Engineer: Which surface of the target does this binder cover? The target is a DUF7674 domain-containing protein from Bacteroidota, and the binder is a nanobody.

Target sequence: MKNKIYDIPKAARYLAFRIPTIKTEILKLSAMRNFAAILQSIINYQHEILSGHKVEQLKVSIQAIGRIYVKGNTHIRYLIRNLYLRAQAFYADRCTNTEWILIQSYVPQKIKLISINLNK

Starting nanobody: EVQLVESGGGLVQPGGSLRLSCTASGMLSNILLMGWYRQAPGNQRELAATIFTDDDTYYADSVKGRFTISRDKNTVYLQMNSLKPEDTAVYYCHLFRFDSSLRLLSYWGQGTQVTVSS

Co-folded model of the target and the binder:
Amino acid sequence: MKNKIYDIPKAARYLAFRIPTIKTEILKLSAMRNFAAILQSIINYQHEILSGHKVEQLKVSIQAIGRIYVKGNTHIRYLIRNLYLRAQAFYADRCTNTEWILIQSYVPQKIKLISINLNK
Amino acid sequence: EVQLVESGGGLVQPGGSLRLSCTASGMLSNILLMGWYRQAPGNQRELAATIFTDDDTYYADSVKGRFTISRDKNTVYLQMNSLKPEDTAVYYCHLFRFDSSLRLLSYWGQGTQVTVSS
């Protein structure tokens, strides 16, 4: 059986597994069905890593978001497209060119295509 | 800092309408979105509606078609039509912004009570 649509609890369990540093906060927010707050926590986690210039430490968490976008319900996909991608754009001007290229290499192709459409 | 001041709650009969408003003041740079959450007695706070700075919107399935979020500068409104008893909750204004260190921060209003009862 192939159940491919993630709801908030399922997405949160996957994200908590892939981003163990903040798993307790992710699971707490999942119990509240607050996916926007889960994304806030992940955004801040990623921005802290980026502010320390440890860009390779972003790979797993960025790929995890990409997986949840592919597998998630309409609510989850909407928030990733509209909250997460917009939030990440705030950081683009604060990266070196090398850092930005590396970050973009972690972004799954599906999300990149959607980001291009949002910029139209 | 940021202050959110809500108004418009009250008691209404099923099928009625209410309009909530929330005015943001203080340090309002780098706003990402504003929105409304609600919390019914004994339940968790849940997202009801969001509006982004480009006026794109999002609605929870439970309110879609009945609620409309809109914005005029730093004031956000929630028009609530066809109200049902299950819409009874405290409604909280919410705002996401980035601080100067690019941390994404949440700001909340104090909440306004909406009661739908005959």

Analyst: It covers a mostly helical face that mixes hydrophobic and polar side chains. Every structure and outcome here is a computed prediction, untested by experiment. Residues are numbered sequentially along each chain, with no antibody scheme.

In the binder's CDR3 loop, F96 rests on the target's A36, Q40 and L83, while F98 and L102 gather around target F90. Binder L104 and S106 both hydrogen bond to target Q40. CDR2 lies across the target's H75, Y78, N82 and R86, CDR1 touches target R86 and F90, and framework residue Q44 meets target M32.

Engineer: What happens with D56F+F98V, in CDR2 and CDR3?

Analyst: The pair is predicted to impair binding. Binder D56 only grazes target N82 and R86, and its replacement settles against target Y78. F98 covers target A87 and F90, whereas the shorter valine reaches only F90. Lost packing may outweigh the new aromatic contact, but the two swaps cannot be judged separately.

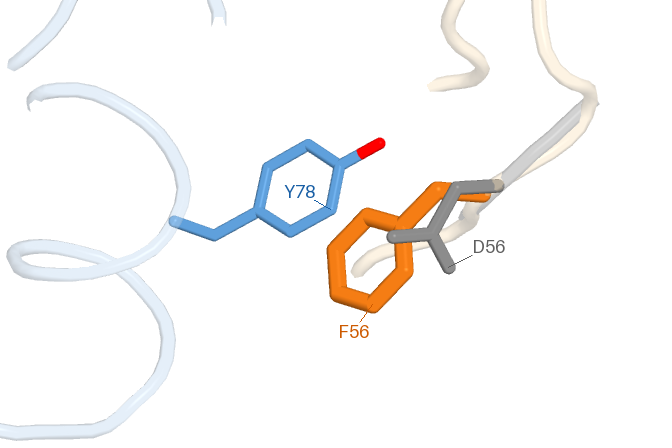
D56F beside target Y78, with the old side chain gray, the new one orange and the target's residues blue. In every panel, a dashed line is a polar contact in that particular model; the text follows the consensus of the predictions, so the two can differ.

Engineer: And T50A, in CDR2?

Analyst: Predicted binding is essentially unchanged, so the starting sequence remains the best design so far. Neither threonine nor alanine makes a consistent contact with the target, which probably explains why trimming this side chain matters little.

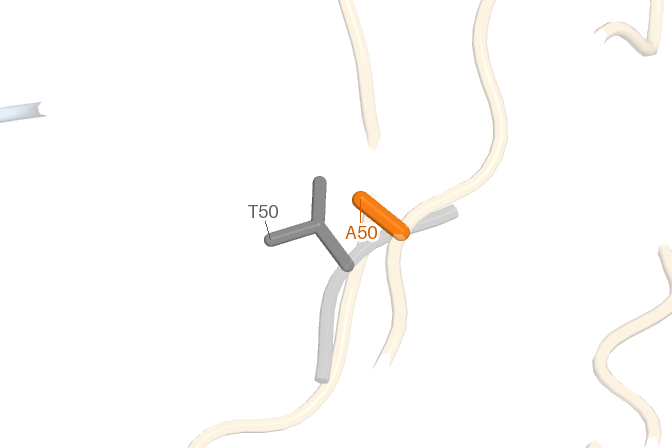
T50A, with no target residue near enough to be drawn.

Engineer: What does adding a hydroxyl with F98Y do?

Analyst: It is expected to reduce affinity sharply. The phenylalanine lies against target A87 and F90, and with tyrosine the binder cannot be placed reliably. That nonpolar patch may have neither room nor a hydrogen-bond partner for the hydroxyl.

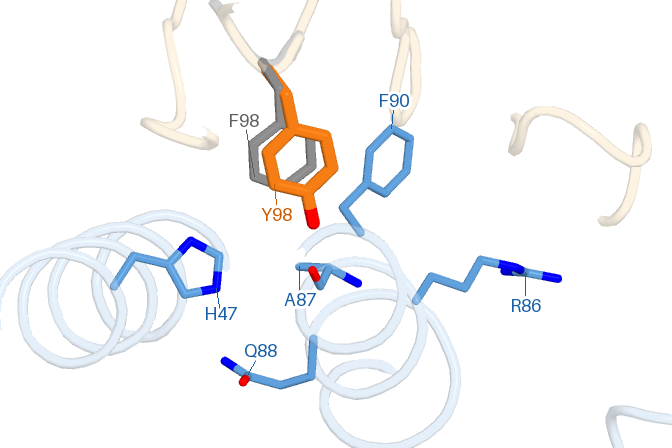
F98Y laid onto the earlier pose, among target H47, R86, A87, Q88 and F90.

Engineer: How does Y58R fare in CDR2?

Analyst: That design is inferior by the score. The tyrosine hydrogen bonds to target H75 and leans on both H75 and Y78. Arginine instead contacts and hydrogen bonds to target N82, bringing its positive charge near target R86. Binder L32 gains a contact with target A87, but lost aromatic packing and charge repulsion plausibly cost more.

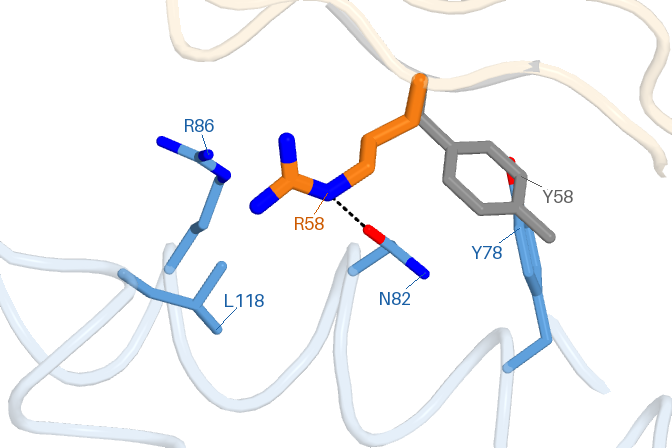
Y58R with target Y78, N82, R86 and L118.

Engineer: What about L104Y, in CDR3?

Analyst: It is predicted to impair binding severely. L104 does two jobs: its backbone hydrogen bonds to target Q40 and N44, and it nestles against Q40 and I43. The tyrosine design has no dependable placement. A bulky ring might keep the backbone too far away to form those bonds.

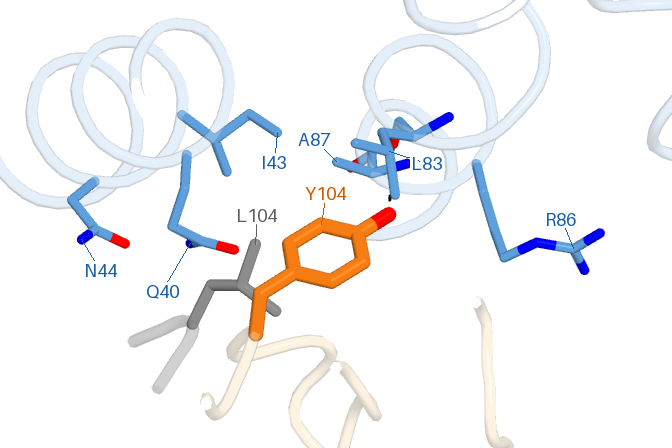
L104Y among target Q40, I43, N44, L83, R86 and A87.

Engineer: And S106T, two residues along?

Analyst: A large drop in affinity is expected. Serine hydrogen bonds to target Q40, and although threonine keeps a hydroxyl, the arrangement of the complex becomes uncertain. Its extra methyl group may crowd the site or alter the loop's preferred shape.

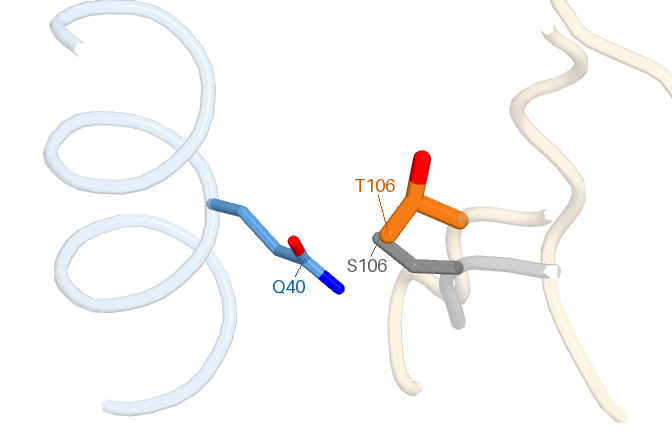
S106T beside target Q40.

Engineer: Back in CDR2, what comes of D54N?

Analyst: This swap is predicted to impair binding. The aspartate forms a salt bridge with target R86, which becomes a hydrogen bond with the neutral asparagine. Since the two side chains have nearly the same shape, the missing negative charge is the likely cause.

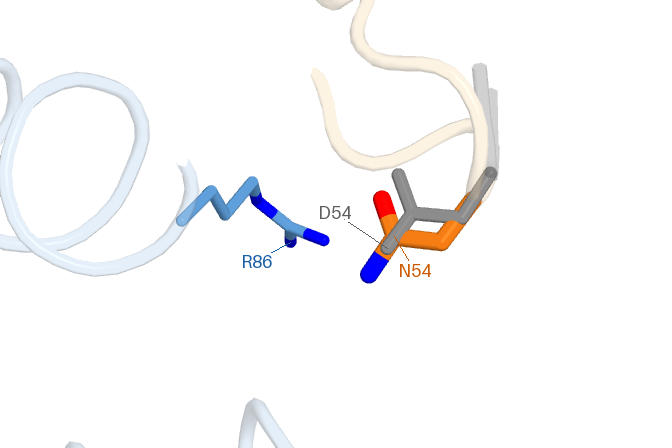
D54N beside target R86.

Engineer: How does L105S do, in CDR3?

Analyst: It is superior by the score and is carried forward in the best design so far. Leucine and serine both only brush target Q40, and binder L102 loses its contact with target Y91, so the contacts don't explain the gain. Possibly a small polar residue suits a position where leucine finds little to bury itself against.

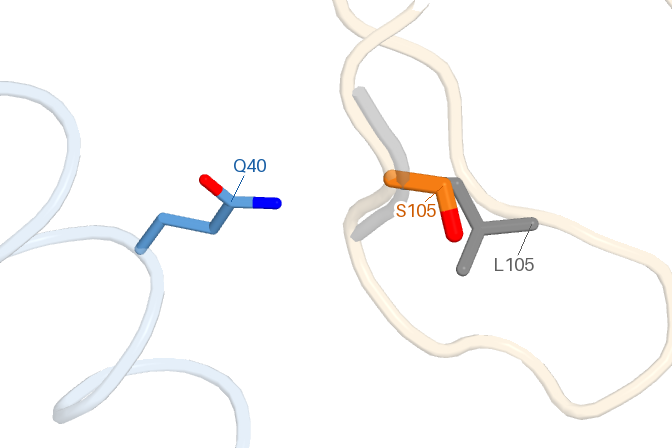
L105S beside target Q40.

Engineer: With that in place, what does L104N do?

Analyst: It is expected to reduce affinity greatly. The binder shifts to a different pose, where the asparagine has no lasting contact with the target. The backbone bonds to target Q40 and N44 vanish along with the packing against Q40 and I43. Asparagine has the same backbone atoms, which suggests that leucine's side chain holds them in position.

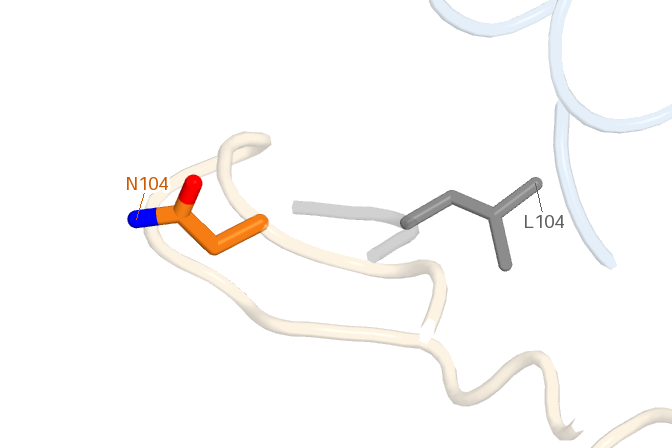
L104N, with the old binder laid onto the new pose and no target residue near enough to be drawn.

Engineer: What about L32F+F52Y, spanning CDR1 and CDR2?

Analyst: By the score, that design is far inferior. Beforehand, L32 touches target L83 and R86, and F52 lies against target Y78, N82 and R86. Afterwards, no trustworthy pose emerges. Enlarging two side chains around the same arginine may overcrowd it, though either swap alone could be responsible.

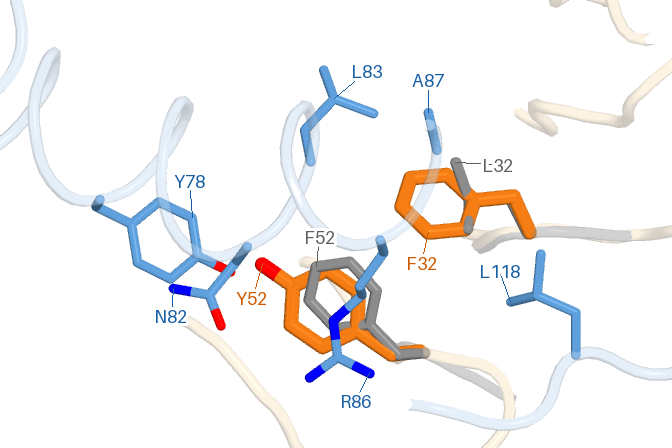
L32F+F52Y laid onto the earlier pose, with target Y78, N82, L83, R86, A87 and L118.

Engineer: And T50W+L104T?

Analyst: Together they are predicted to impair binding heavily. T50 has no regular target partner, while L104 grips the target helix bearing Q40, I43 and N44. With both swapped, the binder's position is unresolved. A short, polar threonine could fail to fill leucine's space, but the large tryptophan might also interfere.

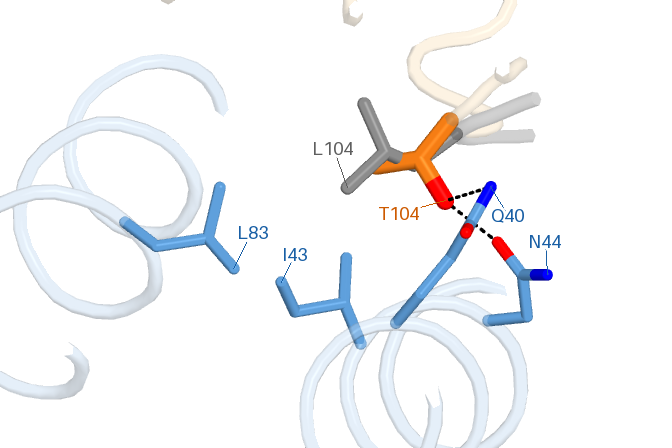
L104T with target Q40, I43, N44 and L83.

Engineer: How does S106H turn out?

Analyst: Affinity is expected to fall steeply. Histidine could in principle take over serine's hydrogen bond to target Q40, but the prediction yields no reliable complex. As with threonine, added bulk is a reasonable suspect.

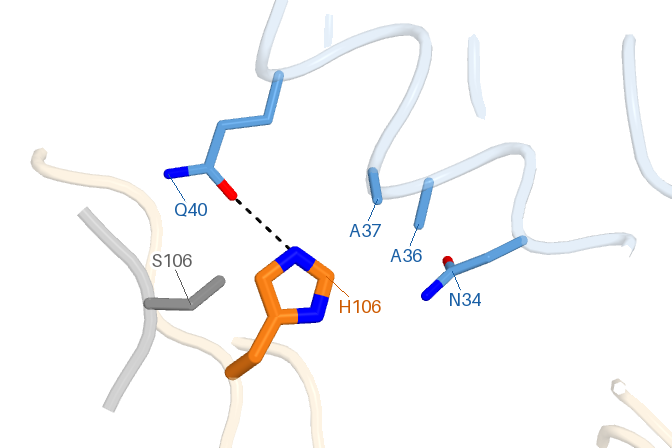
S106H with target N34, A36, A37 and Q40.

Engineer: What is the effect of D54S+L104M?

Analyst: The design is much inferior by the score. Serine removes the charge behind D54's salt bridge with target R86, and a flexible, unbranched methionine replaces the leucine at target Q40 and I43. The resulting pose is too uncertain to read contacts from, and the loss cannot be assigned to either swap.

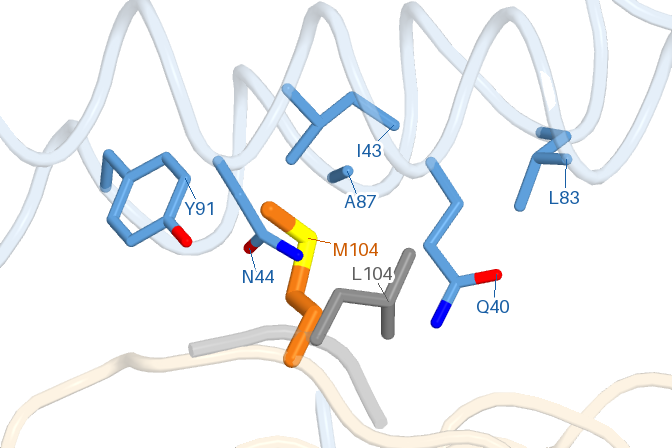
L104M laid onto the earlier pose, among target Q40, I43, N44, L83, A87 and Y91.

Engineer: What about an amide side chain, with S106N?

Analyst: It is predicted to impair binding greatly, even though asparagine keeps the hydrogen bond to target Q40. Elsewhere, binder L32 gains a contact with target A87, and a backbone bond to target H47 passes from binder S101 to L102. These changes hardly account for so large a loss. All three replacements are bigger than serine, so size may matter as well as hydrogen bonding.

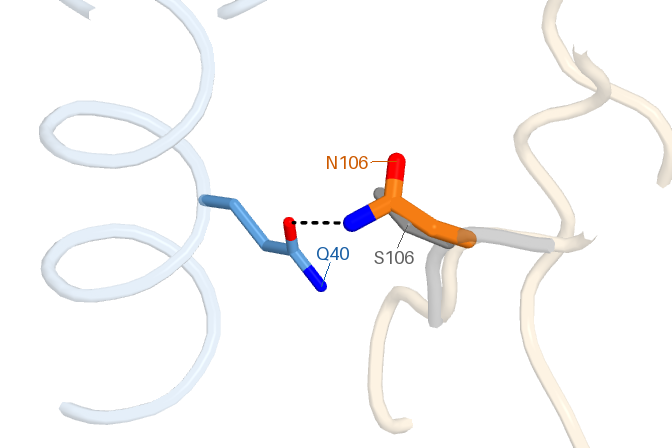
S106N beside target Q40.

Engineer: How does D56N+S101T fare, in CDR2 and CDR3?

Analyst: This pair is expected to enhance affinity, and both swaps join L105S in the best design so far. Just before the swap, D56 forms a salt bridge with target R86, whereas asparagine hydrogen bonds to target Y78. T101 preserves serine's backbone bond to target H47, and binder F52 gains a contact with target L83. An amide can both donate and accept hydrogen bonds, which may suit this spot, but neither swap can claim the gain alone.

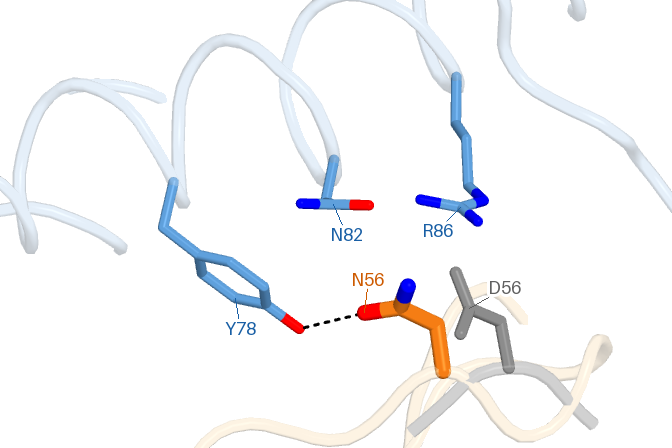
D56N with target Y78, N82 and R86.

Engineer: And lengthening an acidic side chain with D54E?

Analyst: That is predicted to improve binding, so it is kept too. The aspartate's salt bridge with target R86 disappears, and glutamate finds no stable partner. Nearby, binder T50 now meets target Y78, and N56 adds a backbone hydrogen bond to Y78 and a hydrogen bond to target N82. Binder F52 lets go of target N82 and L83, and Y58 loses its hydrogen bond to target H75.

The benefit may come from this resettling of CDR2. Taken with D54N, it suggests that negative charge helps here even without a fixed salt bridge.

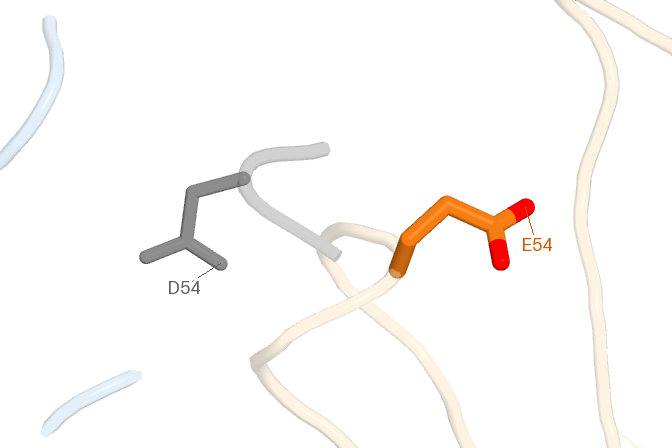
D54E, with the old binder laid onto the new pose and no target residue near enough to be drawn.

Engineer: What does F96G do, in CDR3?

Analyst: It is expected to reduce affinity drastically. The phenylalanine spans target A36, Q40 and L83, while glycine holds no contact and the binder adopts another pose. Removing the ring probably leaves a hollow in the interface and loosens the loop.

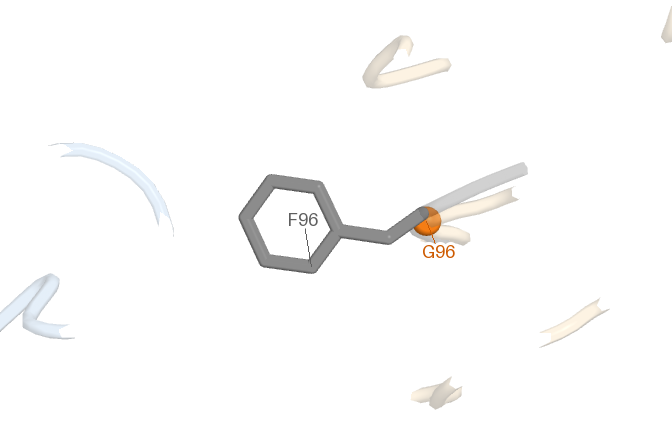
F96G, with the old binder laid onto the new pose and no target residue near enough to be drawn.

Engineer: Which design is best overall?

Analyst: The one carrying D54E+D56N+S101T+L105S. It is far superior to the start by the score, and its interface is predicted with confidence.

Final nanobody: EVQLVESGGGLVQPGGSLRLSCTASGMLSNILLMGWYRQAPGNQRELAATIFTEDNTYYADSVKGRFTISRDKNTVYLQMNSLKPEDTAVYYCHLFRFDSTLRLSSYWGQGTQVTVSS

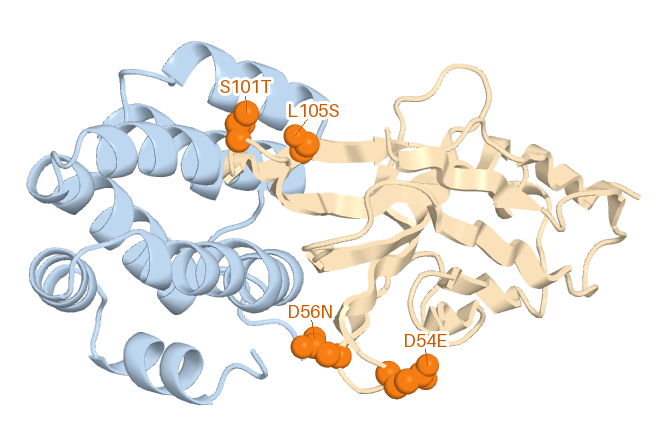
The whole final complex, with the target pale blue, the binder pale orange and the side chains that differ from the start as orange spheres.

Engineer: So what does this target want from a binder?

Analyst: The predictions favor a closely fitted, hydrophobic CDR3. That means phenylalanine at 96 against target A36, Q40 and L83, and phenylalanine at 98 against target A87, F90 and Y91, with binder L102 alongside. Leucine at 104 supplies both packing and backbone bonds to target Q40 and N44, and a small serine at 106 hydrogen bonds to Q40. Serine is preferred over leucine at 105, which hardly meets the target.

In CDR2, they favor aromatic packing combined with polar contacts: Y58 on target H75 and Y78, F52 on target R86, and N56 hydrogen bonding to target Y78 and N82, although the evidence for 52 and 56 comes only from paired swaps. Binder position 54 does best with an acidic residue, glutamate in the final setting.

They argue against removing the ring at binder position 96, adding a hydroxyl at 98, placing a bulky or polar side chain at 104, enlarging 106, or bringing a positive charge near target R86 from position 58. Even modest swaps at the CDR3 anchors can carry a large predicted cost, while the gains come from positions around them.